# Nanobody substitutions against PqqD

The target was the pyrroloquinoline quinone biosynthesis peptide chaperone PqqD from Acidobacteriaceae.

Target sequence: MIDTSNRVPQLARGCRVQSRNEDETVLLIPEGLLRLKGAAAEILAFVDGQRTVSQITDALQAQYPPEAHAQIAQEVDGFLRSLHQRSVLLFKEA

Starting nanobody, numbered sequentially along the chain: QVQLQESGGGLVQAGGSLRLSCAASGRISEFFRMGWYRQAPGKERELVATITNSGSINYADSVRGRFTIARDNAKNTVYLQMNSLNPEDTAVYYCNAVLRYELLGVELGYWGQGTQVTVSS

This is the structural model for those sequences.
């Protein structure tokens, strides 16, 4: 398993986040759309082609008690890797 | 890569039975929820049945009492036993599986390619 904490995630070509109303955010992809639930939209707001996975994780951890931080790191990593597996997201070096 | 493969569809006479299977392959976390949806020509895809990793089950009213969903977590497989089939059950049946990231509440869904079920009168 490659450590991606120092890599910079970036949405793949043809993919973008769109707010459709106050409570509905989607990820547009060439095959259609994915509805974003929970903190997915917030995570993807930090996916800007400049922040590393570690920096994205730090930003989210700041909103939670320290006891949650390890799990947040695992969940951010897992979500971003799942999007990478679907070719929606790329990782590049910092 | 996670892939969902349906099997068990086909042609059956009214009153008959079919059993659908859906196996998940690839690098796999335990899915929070697995289930079946169906889409008849010209209609929207609709829920048939779901089952969570804790065993909570939900059925569409139109299939309650006739269909039974079950899952085998060790095999990452979900089954749909369909009894007392009628022509209205004719559709493409799609397997669905959902990963859930519990703390952040993020869900990510996967779909199979679908299997045709045709019920003749």
């Amino acid at each position: 398993m490659i450590d991606t904490s120092n890599r910079v995630p970036q949405l793949a070509r043809g993919c973008r986040v769109q707010s459709r109303n106050e409570d509905e955010t989607v990820l547009l992809i060439p095959e259609g759309l994915l509805r974003l639930k929970g903190a997915a939209a917030e995570i993807l707001a930090f996916v800007d082609g400049q922040r590393t996975v570690s920096q994205i994780t730090d930003a989210l951890q700041a909103q939670y008690p320290p006891e949650a931080h390890a799990q947040i790191a695992q969940e951010v990593d897992g979500f971003l890797r799942s999007l990478h597996q679907r070719s929606v997201l790329l990782f590049k070096e910092a | 890569q996670v892939q969902l493969q349906e099997s068990g569809g086909g042609l059956v006479q009214a009153g008959g039975s079919l059993r659908l299977s859906c196996a998940a392959s690839g690098r796999i976390s335990e899915f929070f929820r697995m289930g079946w949806y169906r889409q008849a020509p010209g209609k929207e895809r609709e829920l048939v049945a779901t089952i969570t990793n804790s065993g909570s089950i939900n059925y569409a009213d139109s299939v309650r009492g006739r269909f039974t969903i079950a899952r085998d977590n060790a095999k990452n497989t979900v089954y749909l036993q369909m009894n007392s089939l009628n022509p209205e059950d004719t559709a493409v049946y799609y397997c669905n599986a959902v990963l859930r990231y519990e703390l952040l509440g993020v869900e990510l869904g996967y779909w199979g390619q679908g299997t045709q079920v045709t019920v003749s009168s």

The structures and binding effects described here, however plausible, were computed and not measured.

## Round 1: L103F/L108F

L103F/L108F, both in CDR3, sharply lowered predicted affinity. Binder L103 had rested against target A68, Q71 and I72, while L108 had grazed target S82, L83 and R86. The variant could not be placed reliably, perhaps because one or both rings needed more room than a leucine.

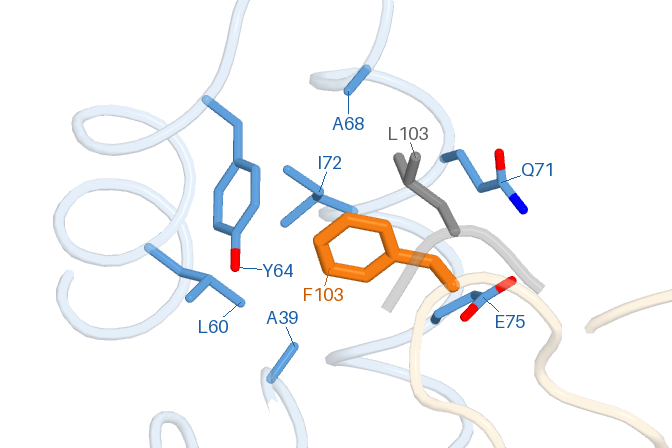
L103F near target A68, Q71 and I72, with the old side chain gray, the new one orange and target residues blue. Throughout, dashed lines are the polar contacts of just the one model drawn; the description keeps to bonds found in a majority of the models.

## Round 2: R27Y/Y101H

The R27Y/Y101H variant was predicted to bind far less tightly than the working design. In CDR1, R27 had only brushed target M1, whereas Y101 in CDR3 had covered target E75, G78 and F79 and hydrogen-bonded to S82 and the G78 backbone. No dependable complex emerged. The smaller, more polar histidine was the likelier cause, though it was not tested alone.

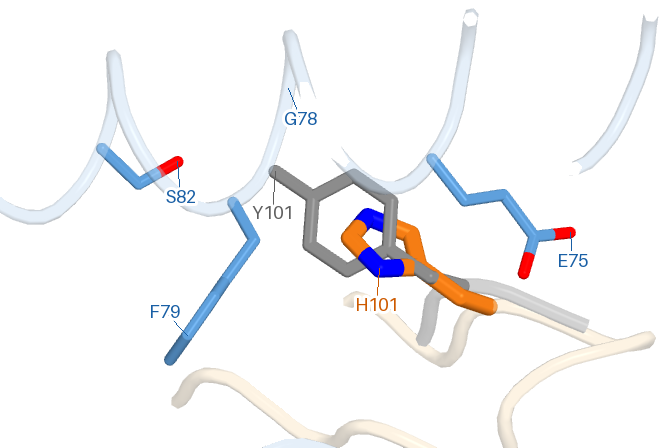
Y101H beside target E75, G78, F79 and S82.

## Round 3: R27N/L103G

With R27N/L103G, the binder was modelled to hold the target far more loosely, and its position became uncertain. R27 had little contact to lose, but glycine removed the side chain that had met target A68, Q71 and I72, and may also have slackened the loop.

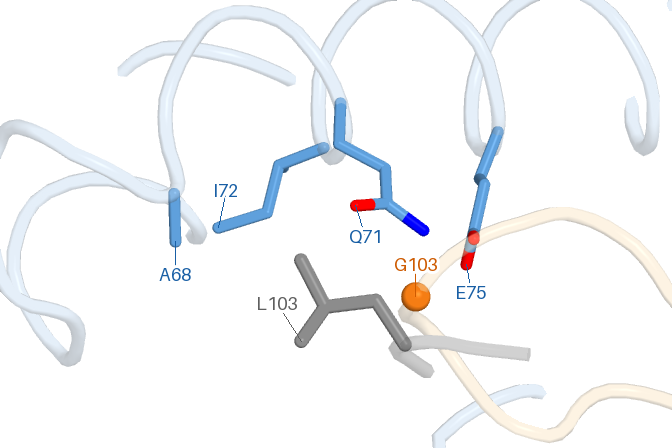
L103G laid onto the earlier pose, near target A68, Q71, I72 and E75.

## Round 4: Y110W

Once Y110W was introduced, binding was expected to decrease. Y110, in CDR3, had leaned on target R86. Tryptophan can also stack against arginine, but there was no trustworthy structure to explain the loss.

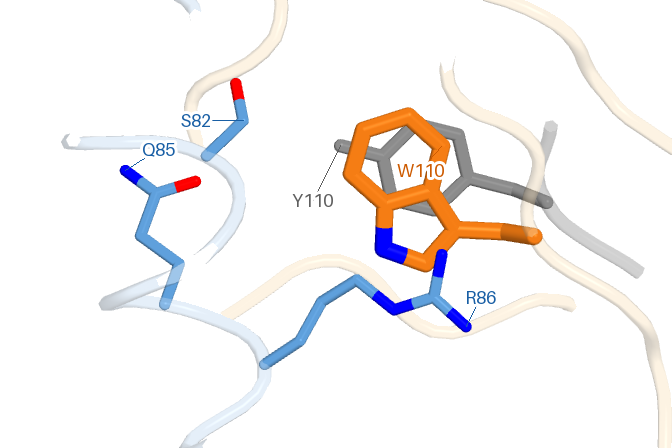
Y110W beside target S82, Q85 and R86.

## Round 5: Y101F/E102R

The predicted consequence of Y101F/E102R was greatly weakened binding, with no settled arrangement. Phenylalanine lacked the hydroxyl for tyrosine's hydrogen bonds to target G78 and S82. Binder E102 had bonded to target E75 through its backbone, so a positive side chain there was no guarantee of a salt bridge.

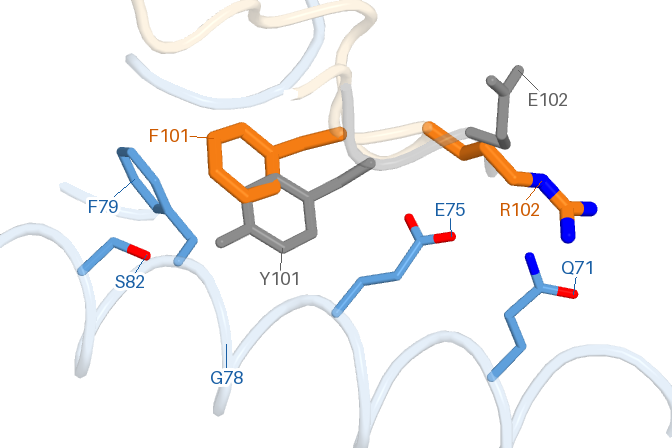
Y101F/E102R laid onto the earlier pose, near target E75, G78, F79 and S82.

## Round 6: Y101K/L103R

Y101K/L103R cut computed affinity severely and left the binding mode unresolved. The aromatic and aliphatic side chains that had lain along the target helix from Q71 to F79 became flexible cations. Burying those charges plausibly cost more than any attraction to target E75 repaid.

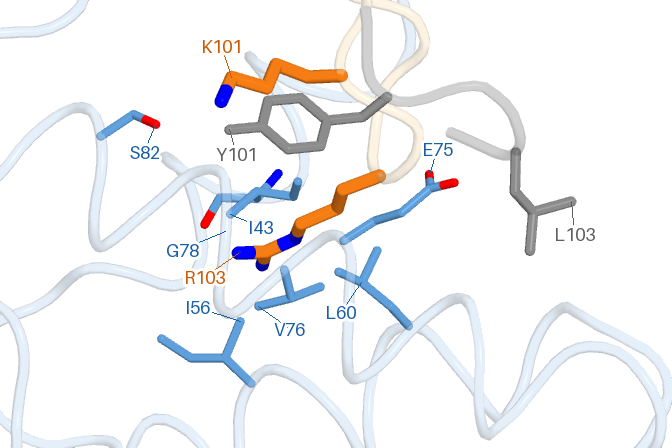
Y101K/L103R laid onto the earlier pose, with target I43, L60, E75 and S82.

## Round 7: Y101F/E102G

The Y101F/E102G complex was predicted to be much less tight than the working design's, and its geometry was unreliable. The hydroxyl facing target G78 and S82 was again missing, and glycine may have loosened the backbone that bonded to target E75. The two effects could not be separated.

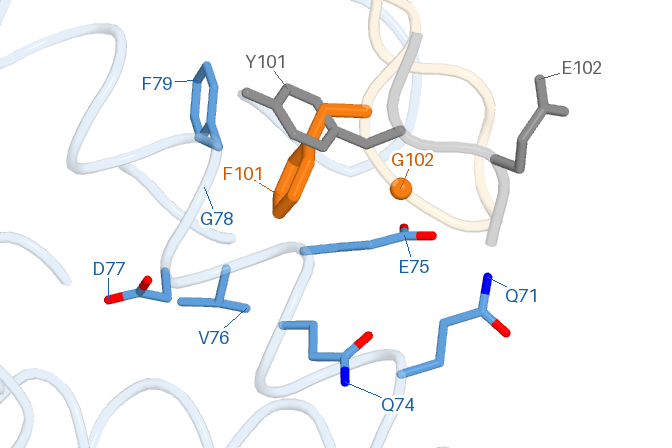
Y101F/E102G laid onto the earlier pose, near target E75, G78 and F79.

## Round 8: L103V

With L103V, the binder was modelled to hold the target more tightly. Valine gave up target A68 but kept Q71, I72 and the backbone hydrogen bond to E75, and added packing against Y64 and E75. Elsewhere, binder L104 reached target I72, and binder Y110 hydrogen-bonded to target S82. The shorter, β-branched side chain apparently seated the loop more snugly. This variant became the working design.

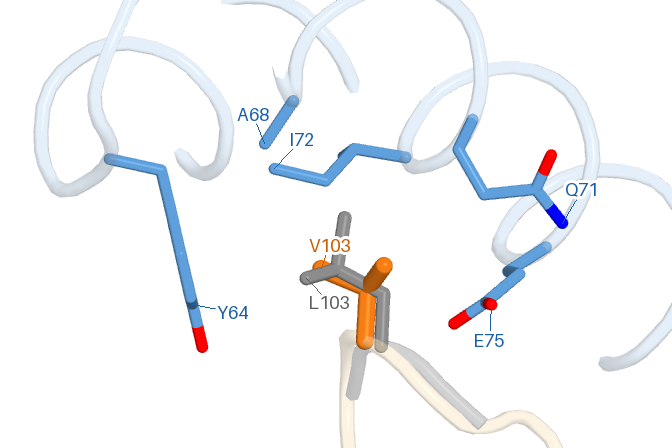
L103V among target Y64, A68, Q71, I72 and E75.

## Round 9: L104V/E107Y

After L104V/E107Y, binding was expected to fall far below that of the working design. Binder L104 had nestled among target A39, Y64, I72 and E75, and binder E107 had formed a salt bridge with target K37. Shortening the first and neutralizing the second could each explain why no convincing complex formed.

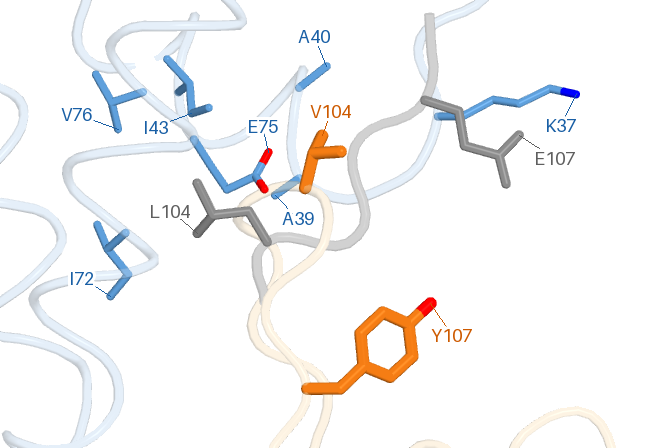
L104V/E107Y near target K37, A39, I72 and E75.

## Round 10: Y101D/L108N

The computed result of Y101D/L108N was much weaker binding, without a credible placement. Both original side chains had contacted target F79, and small polar replacements were probably poor partners for its hydrophobic ring.

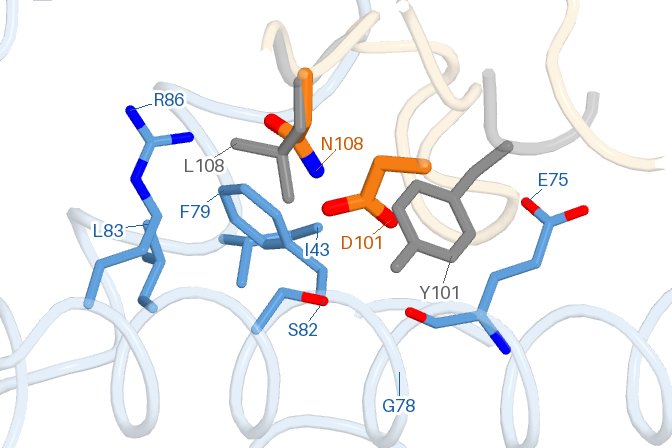
Y101D/L108N laid onto the earlier pose, near target E75, F79, S82 and R86.

## Round 11: G105Y/V106Y

G105Y/V106Y lowered predicted affinity drastically. Binder G105 had skimmed target K37 and G38, while V106 had fitted against target A39, A40 and F79. The new contacts were indeterminate, but two tyrosines probably crowded a stretch of CDR3 that ran close to the target.

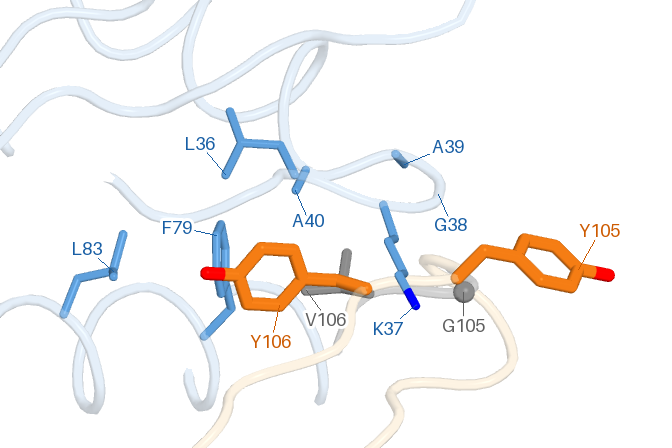
G105Y/V106Y laid onto the earlier pose, near target K37, G38, A39, A40 and F79.

## Round 12: V106W

The V106W variant was predicted to bind far less tightly than the working design and had no well-defined orientation. This single substitution suggested that the space between target A39, A40 and F79 could accept valine but not a bulky indole.

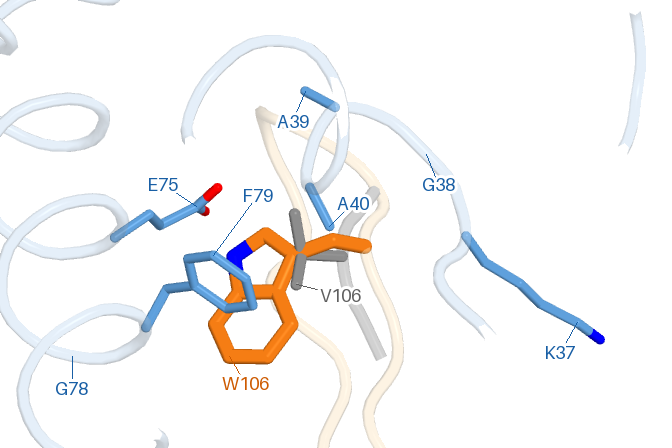
V106W beside target A39, A40 and F79.

## Round 13: L104I/G109Y

With L104I/G109Y, the modelled grip on the target loosened. Backbone hydrogen bonds to target A39, E75 and R86 survived, but isoleucine lost leucine's packing against A39 and Y64, and the tyrosine added no contact. Binder V106 and E107 also lost packing against target A39 and K37, respectively, while binder Y110 traded its bond to target S82 for contact with R86. Branching nearer the backbone may have fitted position 104 poorly, although neither substitution was isolated.

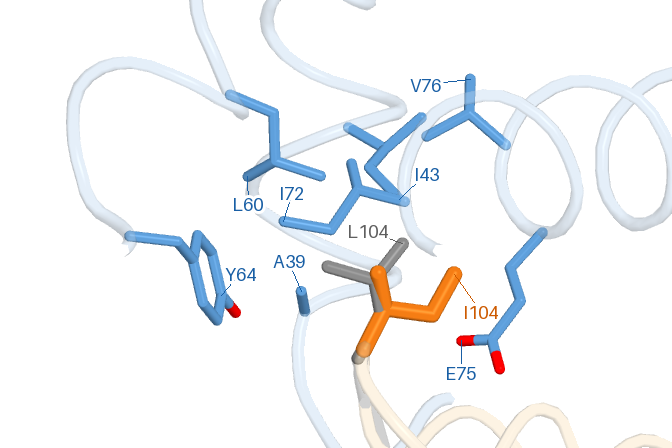
L104I among target A39, Y64, I72 and E75.

## Round 14: V106A/Y110T

Once V106A/Y110T was made, binding was expected to drop steeply, and the binder could not be positioned with confidence. Alanine presumably underfilled the space beside target A39, A40 and F79, and threonine may have been too short to inherit tyrosine's hydrogen bond to target S82.

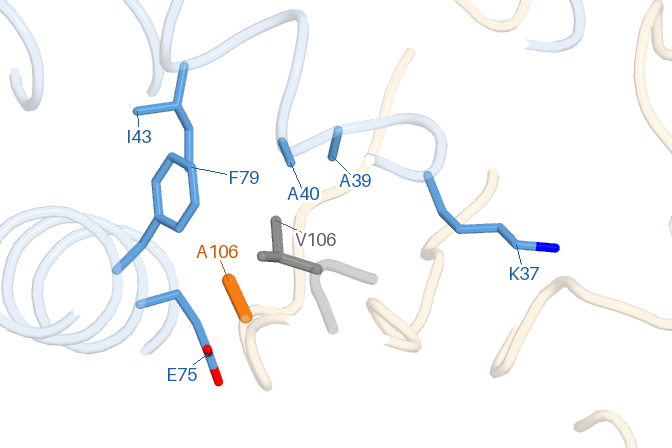
V106A beside target A39, A40 and F79.

## Round 15: E102F

The predicted consequence of E102F was severely weakened binding, with no reliable complex. Binder E102 had engaged target E75 only through its backbone, so the contacts did not explain this result.

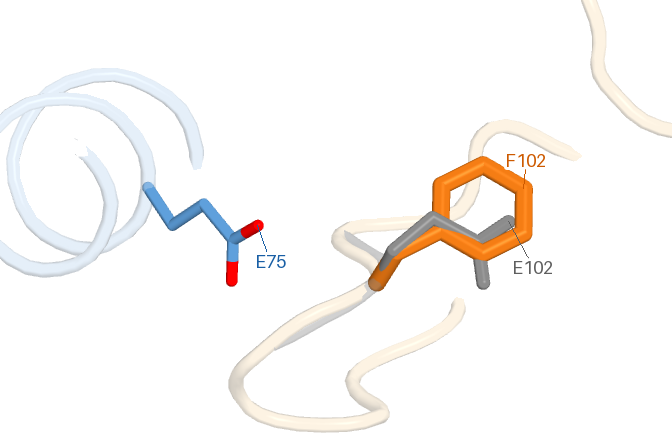
E102F beside target E75.

## Round 16: Y101F/E102P

Y101F/E102P raised predicted affinity. Binder F101 still lay across target E75, G78 and F79 without the tyrosine's hydrogen bonds, and P102 lost the backbone bond to E75, making only glancing contact. Binder Y110 exchanged its bond to target S82 for packing against R86.

Proline may have preorganized the loop enough to outweigh the lost bonds. That would fit the poor results with arginine, glycine and phenylalanine at 102, although the first two also preceded L103V. Both substitutions entered the working design.

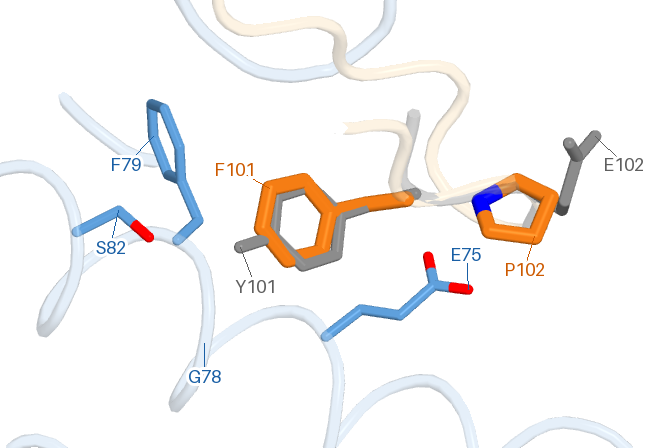
Y101F/E102P beside target E75, G78, F79 and S82.

## Round 17: L99E/Y110W

The L99E/Y110W complex was predicted to be tighter than the working design's. In CDR3, L99 had scarcely reached target S82, whereas E99 hydrogen-bonded to it, and W110 spread from target R86 onto S82 and Q85. Framework residues Q1 and V2 gained hydrogen bonds to target Q85, and binder R27 met target R81. In exchange, binder L104 lost target Y64, and binder E107 lost its salt bridge to target K37.

Because Y110W alone had hurt in round 4, any benefit from it probably depended on E99 or the intervening loop changes. Both substitutions were carried forward.

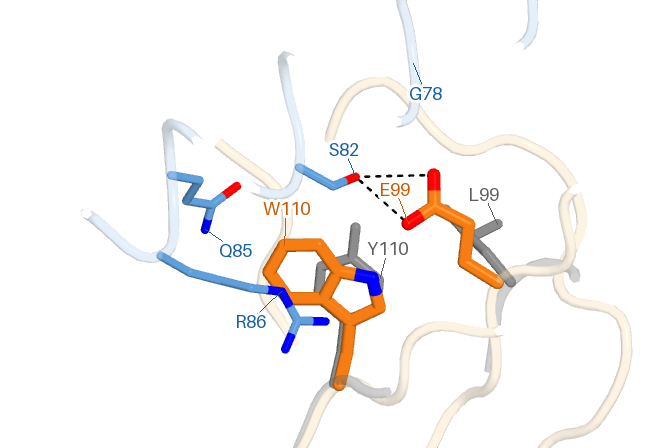
L99E/Y110W near target S82, Q85 and R86, with the old binder laid onto the new pose.

## Round 18: F101I

With F101I, the binder was modelled to hold the target much more loosely, in no clear orientation. Isoleucine was still hydrophobic, which suggested that the surface formed by target E75, G78 and F79 needed a flat ring over the glycine.

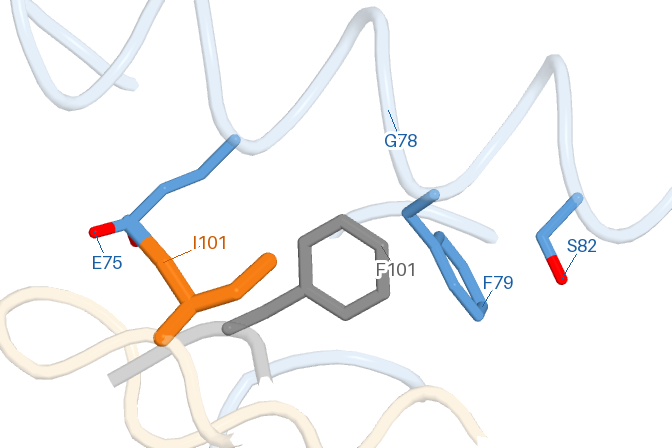
F101I beside target E75, G78, F79 and S82.

## Final design and target preferences

The best design came from round 17, carried L99E/Y101F/E102P/L103V/Y110W, and was predicted to bind far better than the start, with a confidently modelled interface.

Final sequence: QVQLQESGGGLVQAGGSLRLSCAASGRISEFFRMGWYRQAPGKERELVATITNSGSINYADSVRGRFTIARDNAKNTVYLQMNSLNPEDTAVYYCNAVERFPVLGVELGWWGQGTQVTVSS

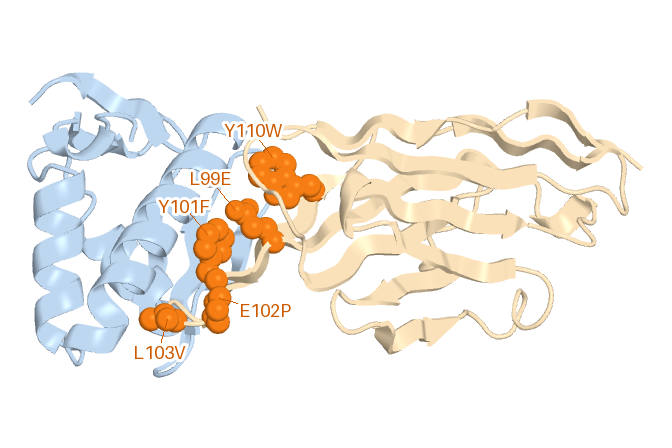
The final complex, with the target pale blue, the binder pale orange and side chains differing from the start as orange spheres.

The predictions favored a compact, largely hydrophobic CDR3. They preferred a six-membered aromatic ring at 101 over target G78 and F79, proline beside F101, and valine at 103 against target Y64, Q71 and I72. Binder L104 filled the space by target A39, I43 and F79, V106 met target A40 and F79, and L108 met target L34, F79 and R86. Backbone hydrogen bonds to target A39, A40, E75 and R86 anchored the loop. At the target's polar edge around S82 and Q85, glutamate at 99 and tryptophan at 110 were favored as a pair.

The predictions argued against losing the ring at 101 or placing a large aromatic at 102 or 106. Paired substitutions also cautioned, less conclusively, against charge, bulk or glycine at 103, β-branching at 104, shrinking 106 and replacing leucine at 108.